# Designing a minibinder against an Archaeoglobi cysteine hydrolase

The target is a cysteine hydrolase from Archaeoglobi, possibly just one domain of it.

Target sequence: MEALLVIDMQKDFLNPGGKLFGGERLRKIIPSVREVVDFSRDLMPVIFTQDWHRKDDEEFSIWPPHCIENTEGSEIIDELQPSEEDIFIKKRRYSAFFSTDLDLVLRERNIRKIWVCGILTNICVLHTIADARSLNYEVTLLKDCTEALNDNDYEYAIHHITSVLGADVITLETFRTLREEDVE

Starting binder: MSEARKRRIFEAIYRDVAANPEAPGAAERRRLSVRLLLRYAFPGRDPEEIWREFLAWARERGLDDLFKD

Folding the sequences together gives this model.
């Protein structure tokens, strides 16, 4: 059993005027993430993670307030058309596993394989993959469906994910190709 | 099933795995990555058989060095 994990594709990070808006660089992955979400809905569960902070979250000692629970900024961006049939994991730290029920959600569905996309490659994506690998999930990152704020952070994260965490990294094109029906 | 589909999958997997950064143990990591991806692409096939077919495909094209220690 497999799932698509879509990390923190939220308005505060991706919409102009958001509290931690990552610029056009981040917005450029939106079409690719939309494509993988749409493609995956007929094949596997789609799980969205959301930063979901209380107003007094201690994390705001190192980040400006953002993705505060029950605000517009904490919502998944409209372009991904989240559905009530999708699964939503609310988190207060980088890893989507930390102090959440993500592990339970995956285990109760007999999910052992996670396909990962979303933001930021070197923060929430990296930390989530690290926990998934420590929990012995098989993990593949879709590298053109993730982004960091700069090339150095992106390249570091890709290197660490493949070389240290033992996750695979492939493109969206390859993800689709693995699922092609024979057309001979 | 078809040889054309198999070849496209082999090409896609090779391309993406070959683009990953070099690191100590990279050949072993690439072998593991390919074997895992092949299992997802060919779930009804014997994993060792499809792996040997991938290596044969790569060898025929001079691409197999990335998978040797």
């Amino acid at each position: 059993m497999e799932a698509l994990l879509v990390i923190d594709m939220q308005k505060d990070f991706l919409n102009p005027g958001g509290k931690l808006f990552g610029g056009e660089r981040l917005r450029k992955i939106i079409p690719s993430v939309r494509e993988v979400v749409d493609f995956s809905r007929d094949l596997m569960p789609v799980i969205f993670t959301q930063d979901w902070h209380r107003k007094d979250d201690e994390e705001f000692s190192i980040w400006p307030p953002h993705c505060i629970e029950n605000t517009e900024g904490s919502e998944i961006i409209d372009e991904l058309q989240p559905s009530e049939e999708d699964i939503f994991i609310k988190k207060r730290r980088y890893s989507a596993f930390f102090s959440t029920d993500l592990d339970l959600v995956l285990r109760e569905r007999n999910i052992r394989k996670i396909w990962v996309c979303g933001i930021l490659t070197n923060i929430c994506v990296l930390h989530t993959i690290a926990d998934a690998r420590s929990l012995n999930y098989e993990v593949t990152l879709l590298k053109d469906c993730t982004e960091a704020l700069n090339d150095n952070d992106y390249e570091y994260a890709i290197h660490h994910i493949t070389s240290v965490l033992g996750a695979d990294v492939i493109t969206l094109e390859t993800f689709r190709t693995l699922r092609e029906e024979d057309v001979e | 099933m078809s040889e054309a589909r198999k070849r496209r999958i082999f090409e896609a997997i090779y391309r993406d795995v070959a683009a990953n950064p070099e690191a100590p143990g990279a050949a072993e990591r690439r072998r593991l990555s390919v074997r895992l991806l092949l299992r997802y692409a060919f779930p009804g096939r014997d994993p060792e058989e499809i792996w040997r077919e991938f290596l044969a495909w790569a060898r025929e094209r001079g691409l197999d060095d990335l998978f040797k220690d």

Nothing here is measured: every structure and every effect on binding is a computed prediction.

## D16Q and Y40W

The D16Q and Y40W pair is predicted to hurt binding badly. In the starting binder, Asp16 hydrogen-bonds to target Thr171 and Thr174, while Tyr40 lies against target Lys113 and Trp115 and hydrogen-bonds to Glu138. The candidate has no reliable bound position, so its contacts cannot tell us which larger side chain is responsible.

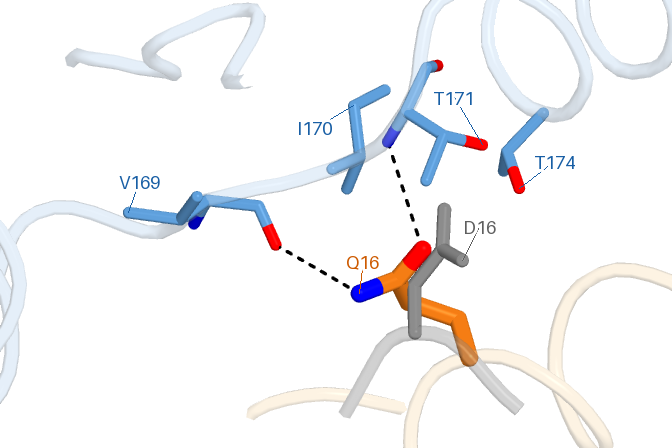
D16Q near target Ile170, Thr171 and Thr174, with the old side chain gray, the new one orange and target residues blue. Each close-up shows one of several predicted models, with close polar atoms joined by dashes; the description keeps to bonds found in a majority of the models.

## S2D and R5F

Carrying S2D and R5F, the binder is predicted to bind more weakly than the template, the best design so far. Ser2 and Arg5 both engage target Asp182, the arginine through a salt bridge. Asp2 makes no lasting contact, and Phe5 only rests against target Glu181. Removing positive charge and adding negative charge probably suits this acidic tail poorly.

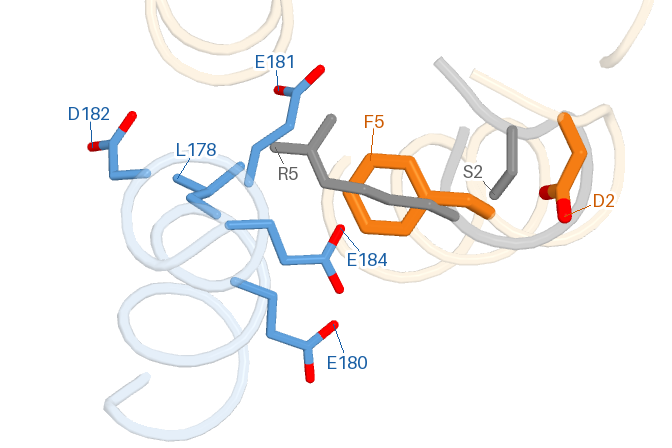
S2D and R5F beside target Glu180, Glu181 and Asp182.

## R5K and L36R

Against the target, the R5K and L36R candidate is predicted to outperform the template. Lys5 shifts the salt bridge from target Asp182 to Glu180 and adds a hydrogen bond to the Thr177 backbone. In the second helix, Arg36 pairs with target Asp168, which leucine only grazes. Either replacement could explain the gain, and both enter the template.

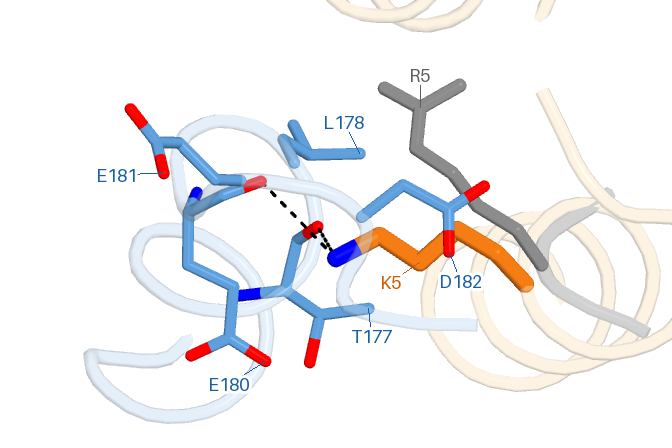
R5K with target Thr177, Glu180 and Asp182.

## I9Q and Y40R

For I9Q with Y40R, the predicted binding verdict is strongly unfavorable. Gln9 adds a hydrogen bond to the backbone of target Thr177, which isoleucine hardly reaches. Arg40 forms salt bridges with target Glu2 and Glu138, but puts positive charge beside Lys113, a hydrogen-bond partner of the tyrosine. Repulsion and loss of the aromatic ring may outweigh the new bonds.

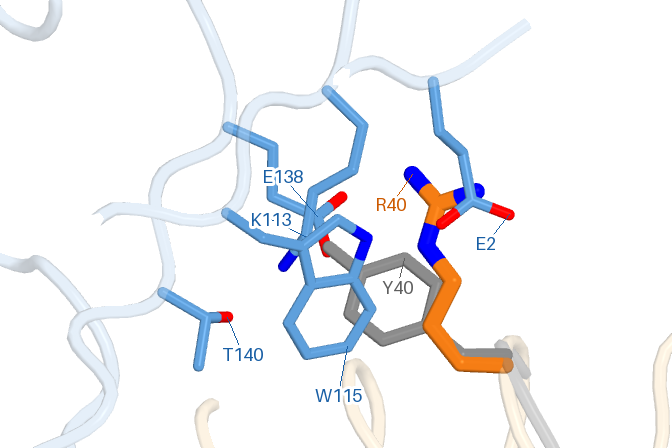
Y40R among target Glu2, Lys113, Trp115 and Glu138.

## N20Y and P24L

Were the binder to take on N20Y and P24L, binding would be expected to improve. Tyr20 keeps the asparagine's contact with target Thr162 and extends to Val169, packing against it and hydrogen-bonding to its backbone. Neither proline nor leucine at position 24 holds a contact here, although leucine might steady the helix. Both replacements are carried forward.

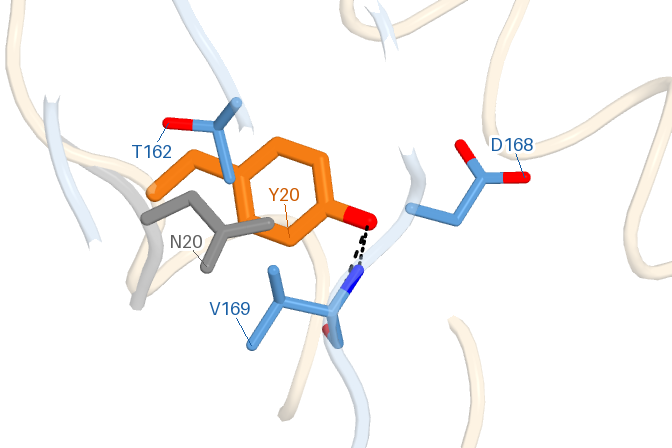
N20Y beside target Thr162, Asp168 and Val169.

## E22T and A23P

The E22T and A23P pair hurts predicted binding. The backbone hydrogen bond from Glu22 to target His159 disappears with threonine, while Pro23 touches target Ser163 as alanine does. Proline's constrained backbone may distort this end of the first helix.

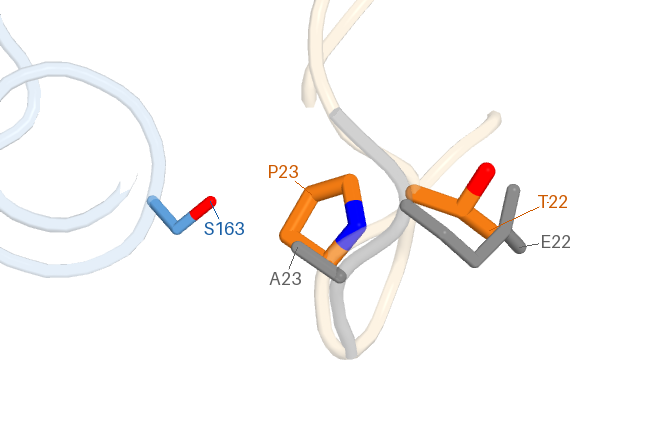
E22T and A23P near target Ser163.

## R39E and A41L

With R39E and A41L, the modelled interaction is far weaker than the template's. Glu39 gives up the arginine's salt bridge to target Glu138. Leu41 still meets target Leu178, but binder Ile13 loses that contact and Ile9 leaves target Thr177. Charge reversal and crowding are both plausible causes.

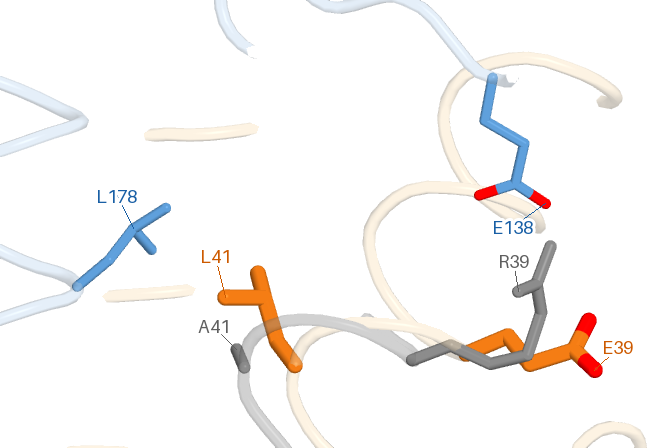
R39E and A41L with target Glu138 and Leu178.

## R36E

The R36E candidate is predicted to perform on par with the template, which stays unchanged. Glu36 loses the salt bridge to target Asp168 and sits near the like charges of Asp168 and Glu138. However, binder Arg29 now pairs with Asp168, which may compensate.

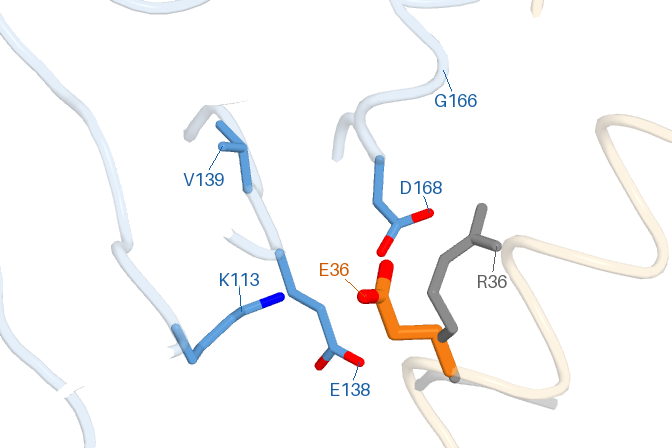
R36E near target Lys113, Glu138 and Asp168.

## E22S

Looking at E22S, the computed verdict is neutral, and the template keeps Glu22. Serine only brushes target His159, losing the backbone hydrogen bond. That bond therefore seems dispensable, which casts suspicion on the proline in the earlier E22T and A23P pair.

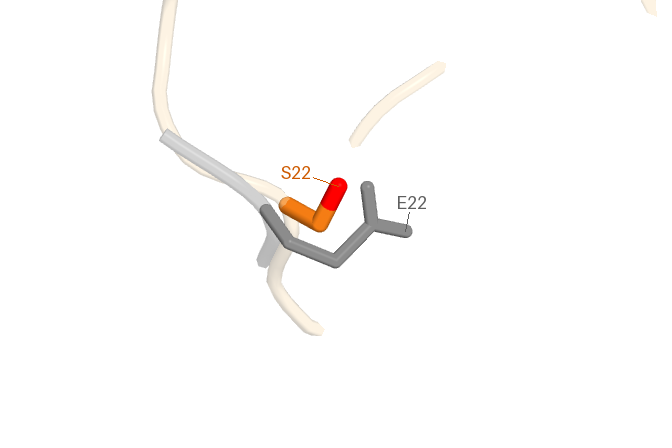
E22S, with no target residue close enough to draw.

## R36M

Adopting R36M would leave predicted binding about the same, so Arg36 stays. Methionine lies against target Glu138 and Asp168 in place of the salt bridge, and binder Arg29 again takes up Asp168. Position 36 apparently needs no positive charge, at least with another arginine available.

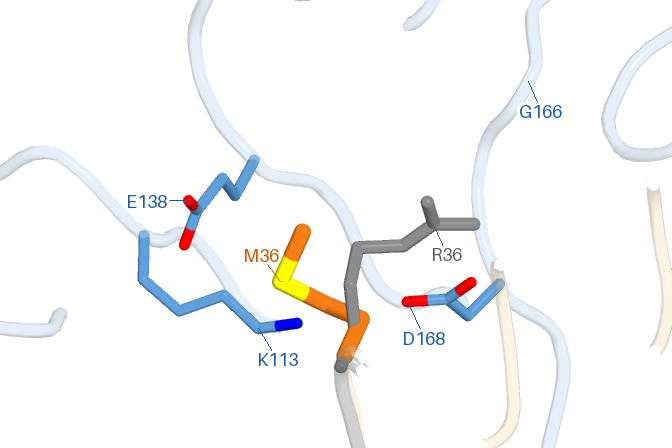
R36M near target Lys113, Glu138 and Asp168.

## A41G

The A41G replacement helps binding in the prediction and joins the template. Glycine nearly gives up the alanine's contact with target Leu178, while binder Tyr40 gains packing against target Glu2 and Arg36 against Glu138. Removing the methyl group may let the helix end settle better, though the contacts do not establish this.

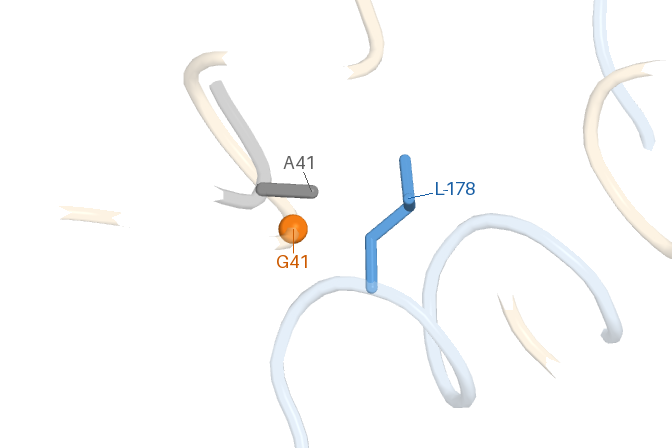
A41G beside target Leu178.

## K5R and I13A

Carrying K5R and I13A, the binder forms a weaker predicted interaction than the template. Compared with lysine, Arg5 adds backbone hydrogen bonds to target Thr177 and Leu178 and a salt bridge to Glu180. Ala13, however, loses the isoleucine's packing against Leu178. That missing hydrophobic contact may cost more than the polar contacts return.

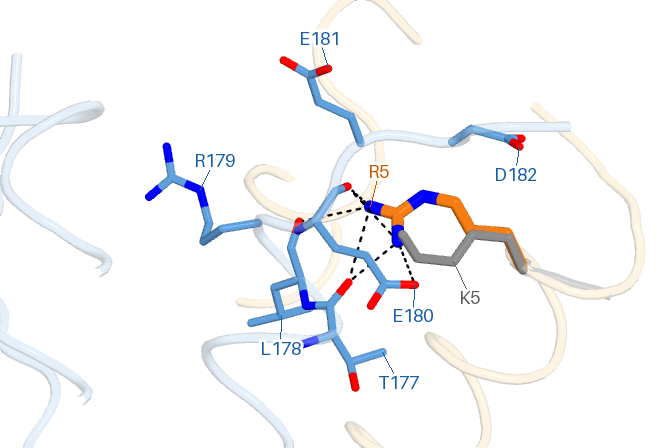
K5R with target Thr177, Leu178, Glu180 and Asp182.

## D16I

Against the target, D16I is predicted to perform far worse than the template. Isoleucine packs against target Ile170 and Thr174 but cannot make the aspartate's hydrogen bonds to Thr171 and Thr174. Binder Ala12 also loses its hold on Thr174 and Thr177. Because this replacement stands alone, it is good evidence that Asp16 anchors the first helix.

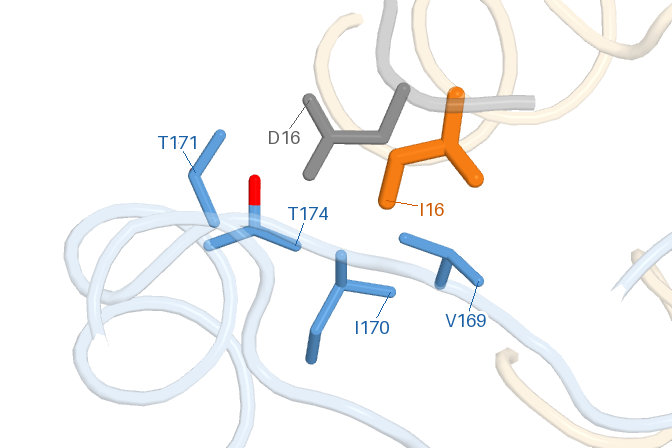
D16I against target Ile170, Thr171 and Thr174.

## K5A and A12I

For K5A with A12I, the binding prediction is unfavorable. Ala5 loses the lysine's contacts with target Thr177, Glu180 and Asp182. Ile12 extends the alanine's packing to target Glu173 but loses its backbone hydrogen bond to Thr174. The extra bulk probably cannot make up for releasing the acidic tail, and may itself fit poorly.

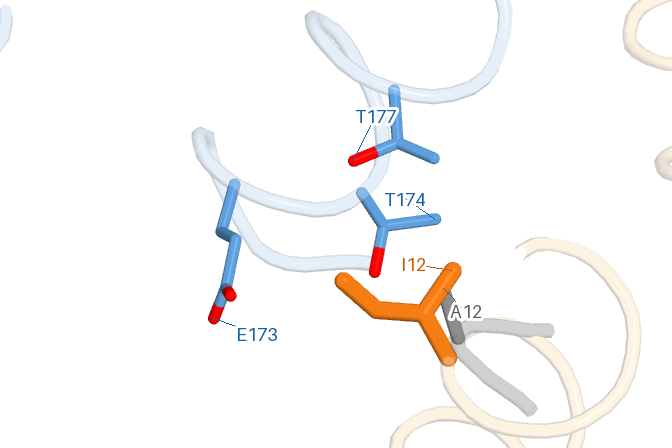
A12I against target Glu173, Thr174 and Thr177.

## S2K and K5S

Were the binder to take on S2K and K5S, the expected result would be a loss of binding. Ser2 hydrogen-bonds to target Asp182 and Glu184, whereas Lys2 finds no stable partner. Ser5 scarcely reaches target Glu180, whose backbone the lysine binds. Net charge is unchanged, suggesting that placement matters.

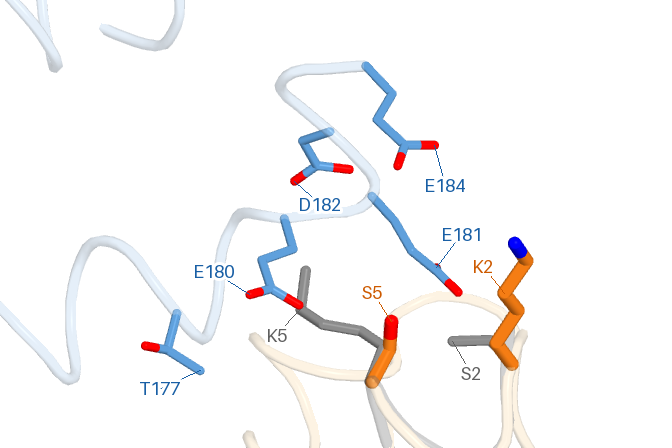
S2K and K5S beside target Glu180, Asp182 and Glu184.

## Y20H and P21S

The Y20H and P21S pair is predicted to help binding, and both are kept. His20 still packs against target Val169 but trades the tyrosine's backbone hydrogen bond there for one to Lys143. Ser21 gives up the proline's packing on target His159 and Thr162, which binder Ala23 takes over. This repositioning may underlie the gain, but neither replacement can be credited alone.

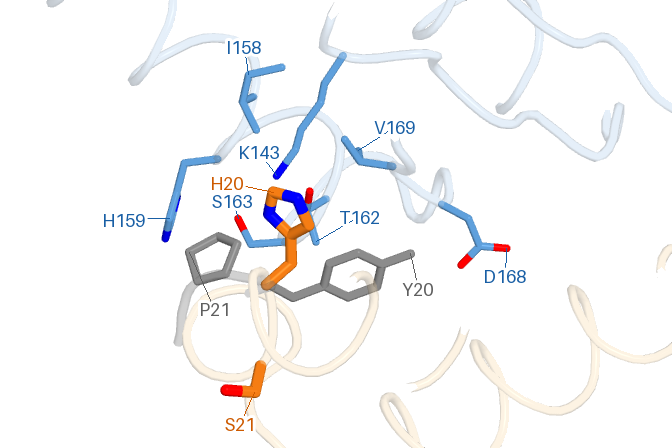
Y20H and P21S near target Lys143, His159, Thr162 and Val169.

## A23S and Y40G

With A23S and Y40G, the computed interaction is weaker than the template's. Ser23 keeps the alanine's packing and adds a hydrogen bond to target His159. Gly40 forfeits the tyrosine's packing against target Glu2, Lys113, Trp115 and Glu138, along with its hydrogen bond to Glu138. Losing the ring is the likelier cause.

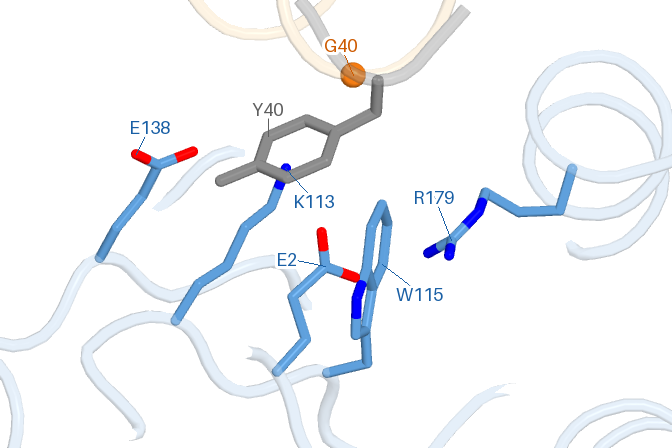
Y40G near target Glu2, Lys113, Trp115 and Glu138.

## K5N and R29N

The K5N and R29N candidate is predicted to perform worse than the template. Asn5 still touches target Asp182 but loses the hydrogen bond to the Glu180 backbone. Asn29 loses the arginine's hydrogen bonds to the backbone of target Thr162 and Ser163. Asparagine is probably too short for either job.

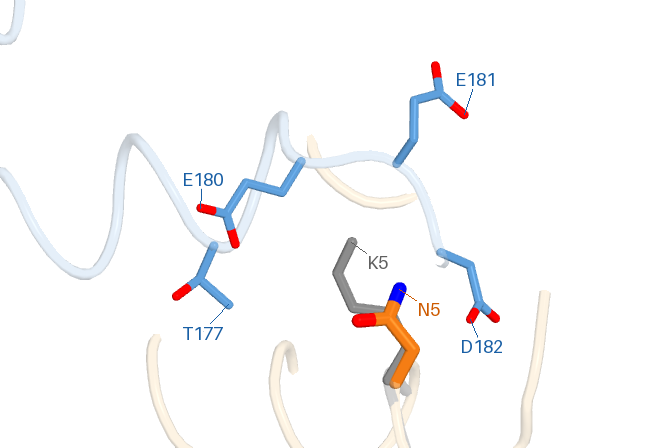
K5N near target Thr177, Glu180 and Asp182.

## The resulting design

The best design is the Y20H and P21S candidate, which differs from the start by R5K, N20H, P21S, P24L, L36R and A41G. It is predicted to bind far better than the starting binder, with a confidently modelled interface.

Final sequence: MSEAKKRRIFEAIYRDVAAHSEALGAAERRRLSVRRLLRYGFPGRDPEEIWREFLAWARERGLDDLFKD

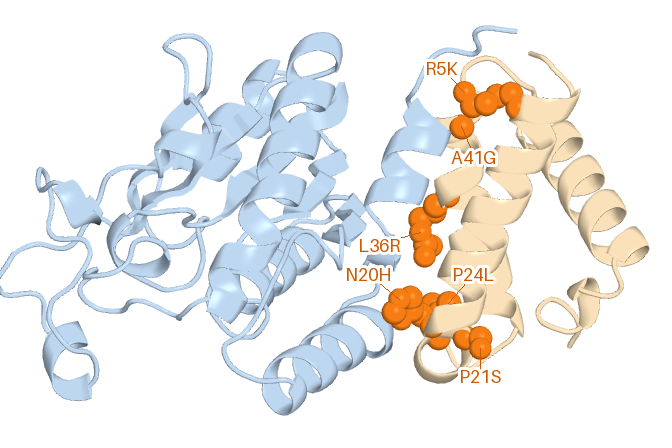
The whole complex, with the target pale blue, the binder pale orange and side chains that differ from the start as orange spheres.

## What this target wants from a binder

The predictions most clearly favor aspartate at binder position 16, hydrogen-bonded to target Thr171 and Thr174, and glycine over alanine at 41.

The other preferences rest on paired replacements and are less certain. They point to tyrosine at 40 over target Lys113 and Trp115, isoleucine at 13 against Leu178, and histidine at 20 between Lys143 and Val169. Serine at 2 and a long, positive side chain at 5 suit the target's acidic tail. Arginine at 29 reaches the backbone of target Thr162 and Ser163, and arginine at 39 pairs with Glu138. Positions 22 and 36 appear more tolerant.

The predictions argue against a hydrophobic residue at 16 and, more tentatively, against replacing Tyr40, shortening residue 5, or placing proline at 23, glutamate at 39 or bulk at 41. An extra salt bridge or hydrogen bond is not enough to expect stronger binding if an existing anchor is lost.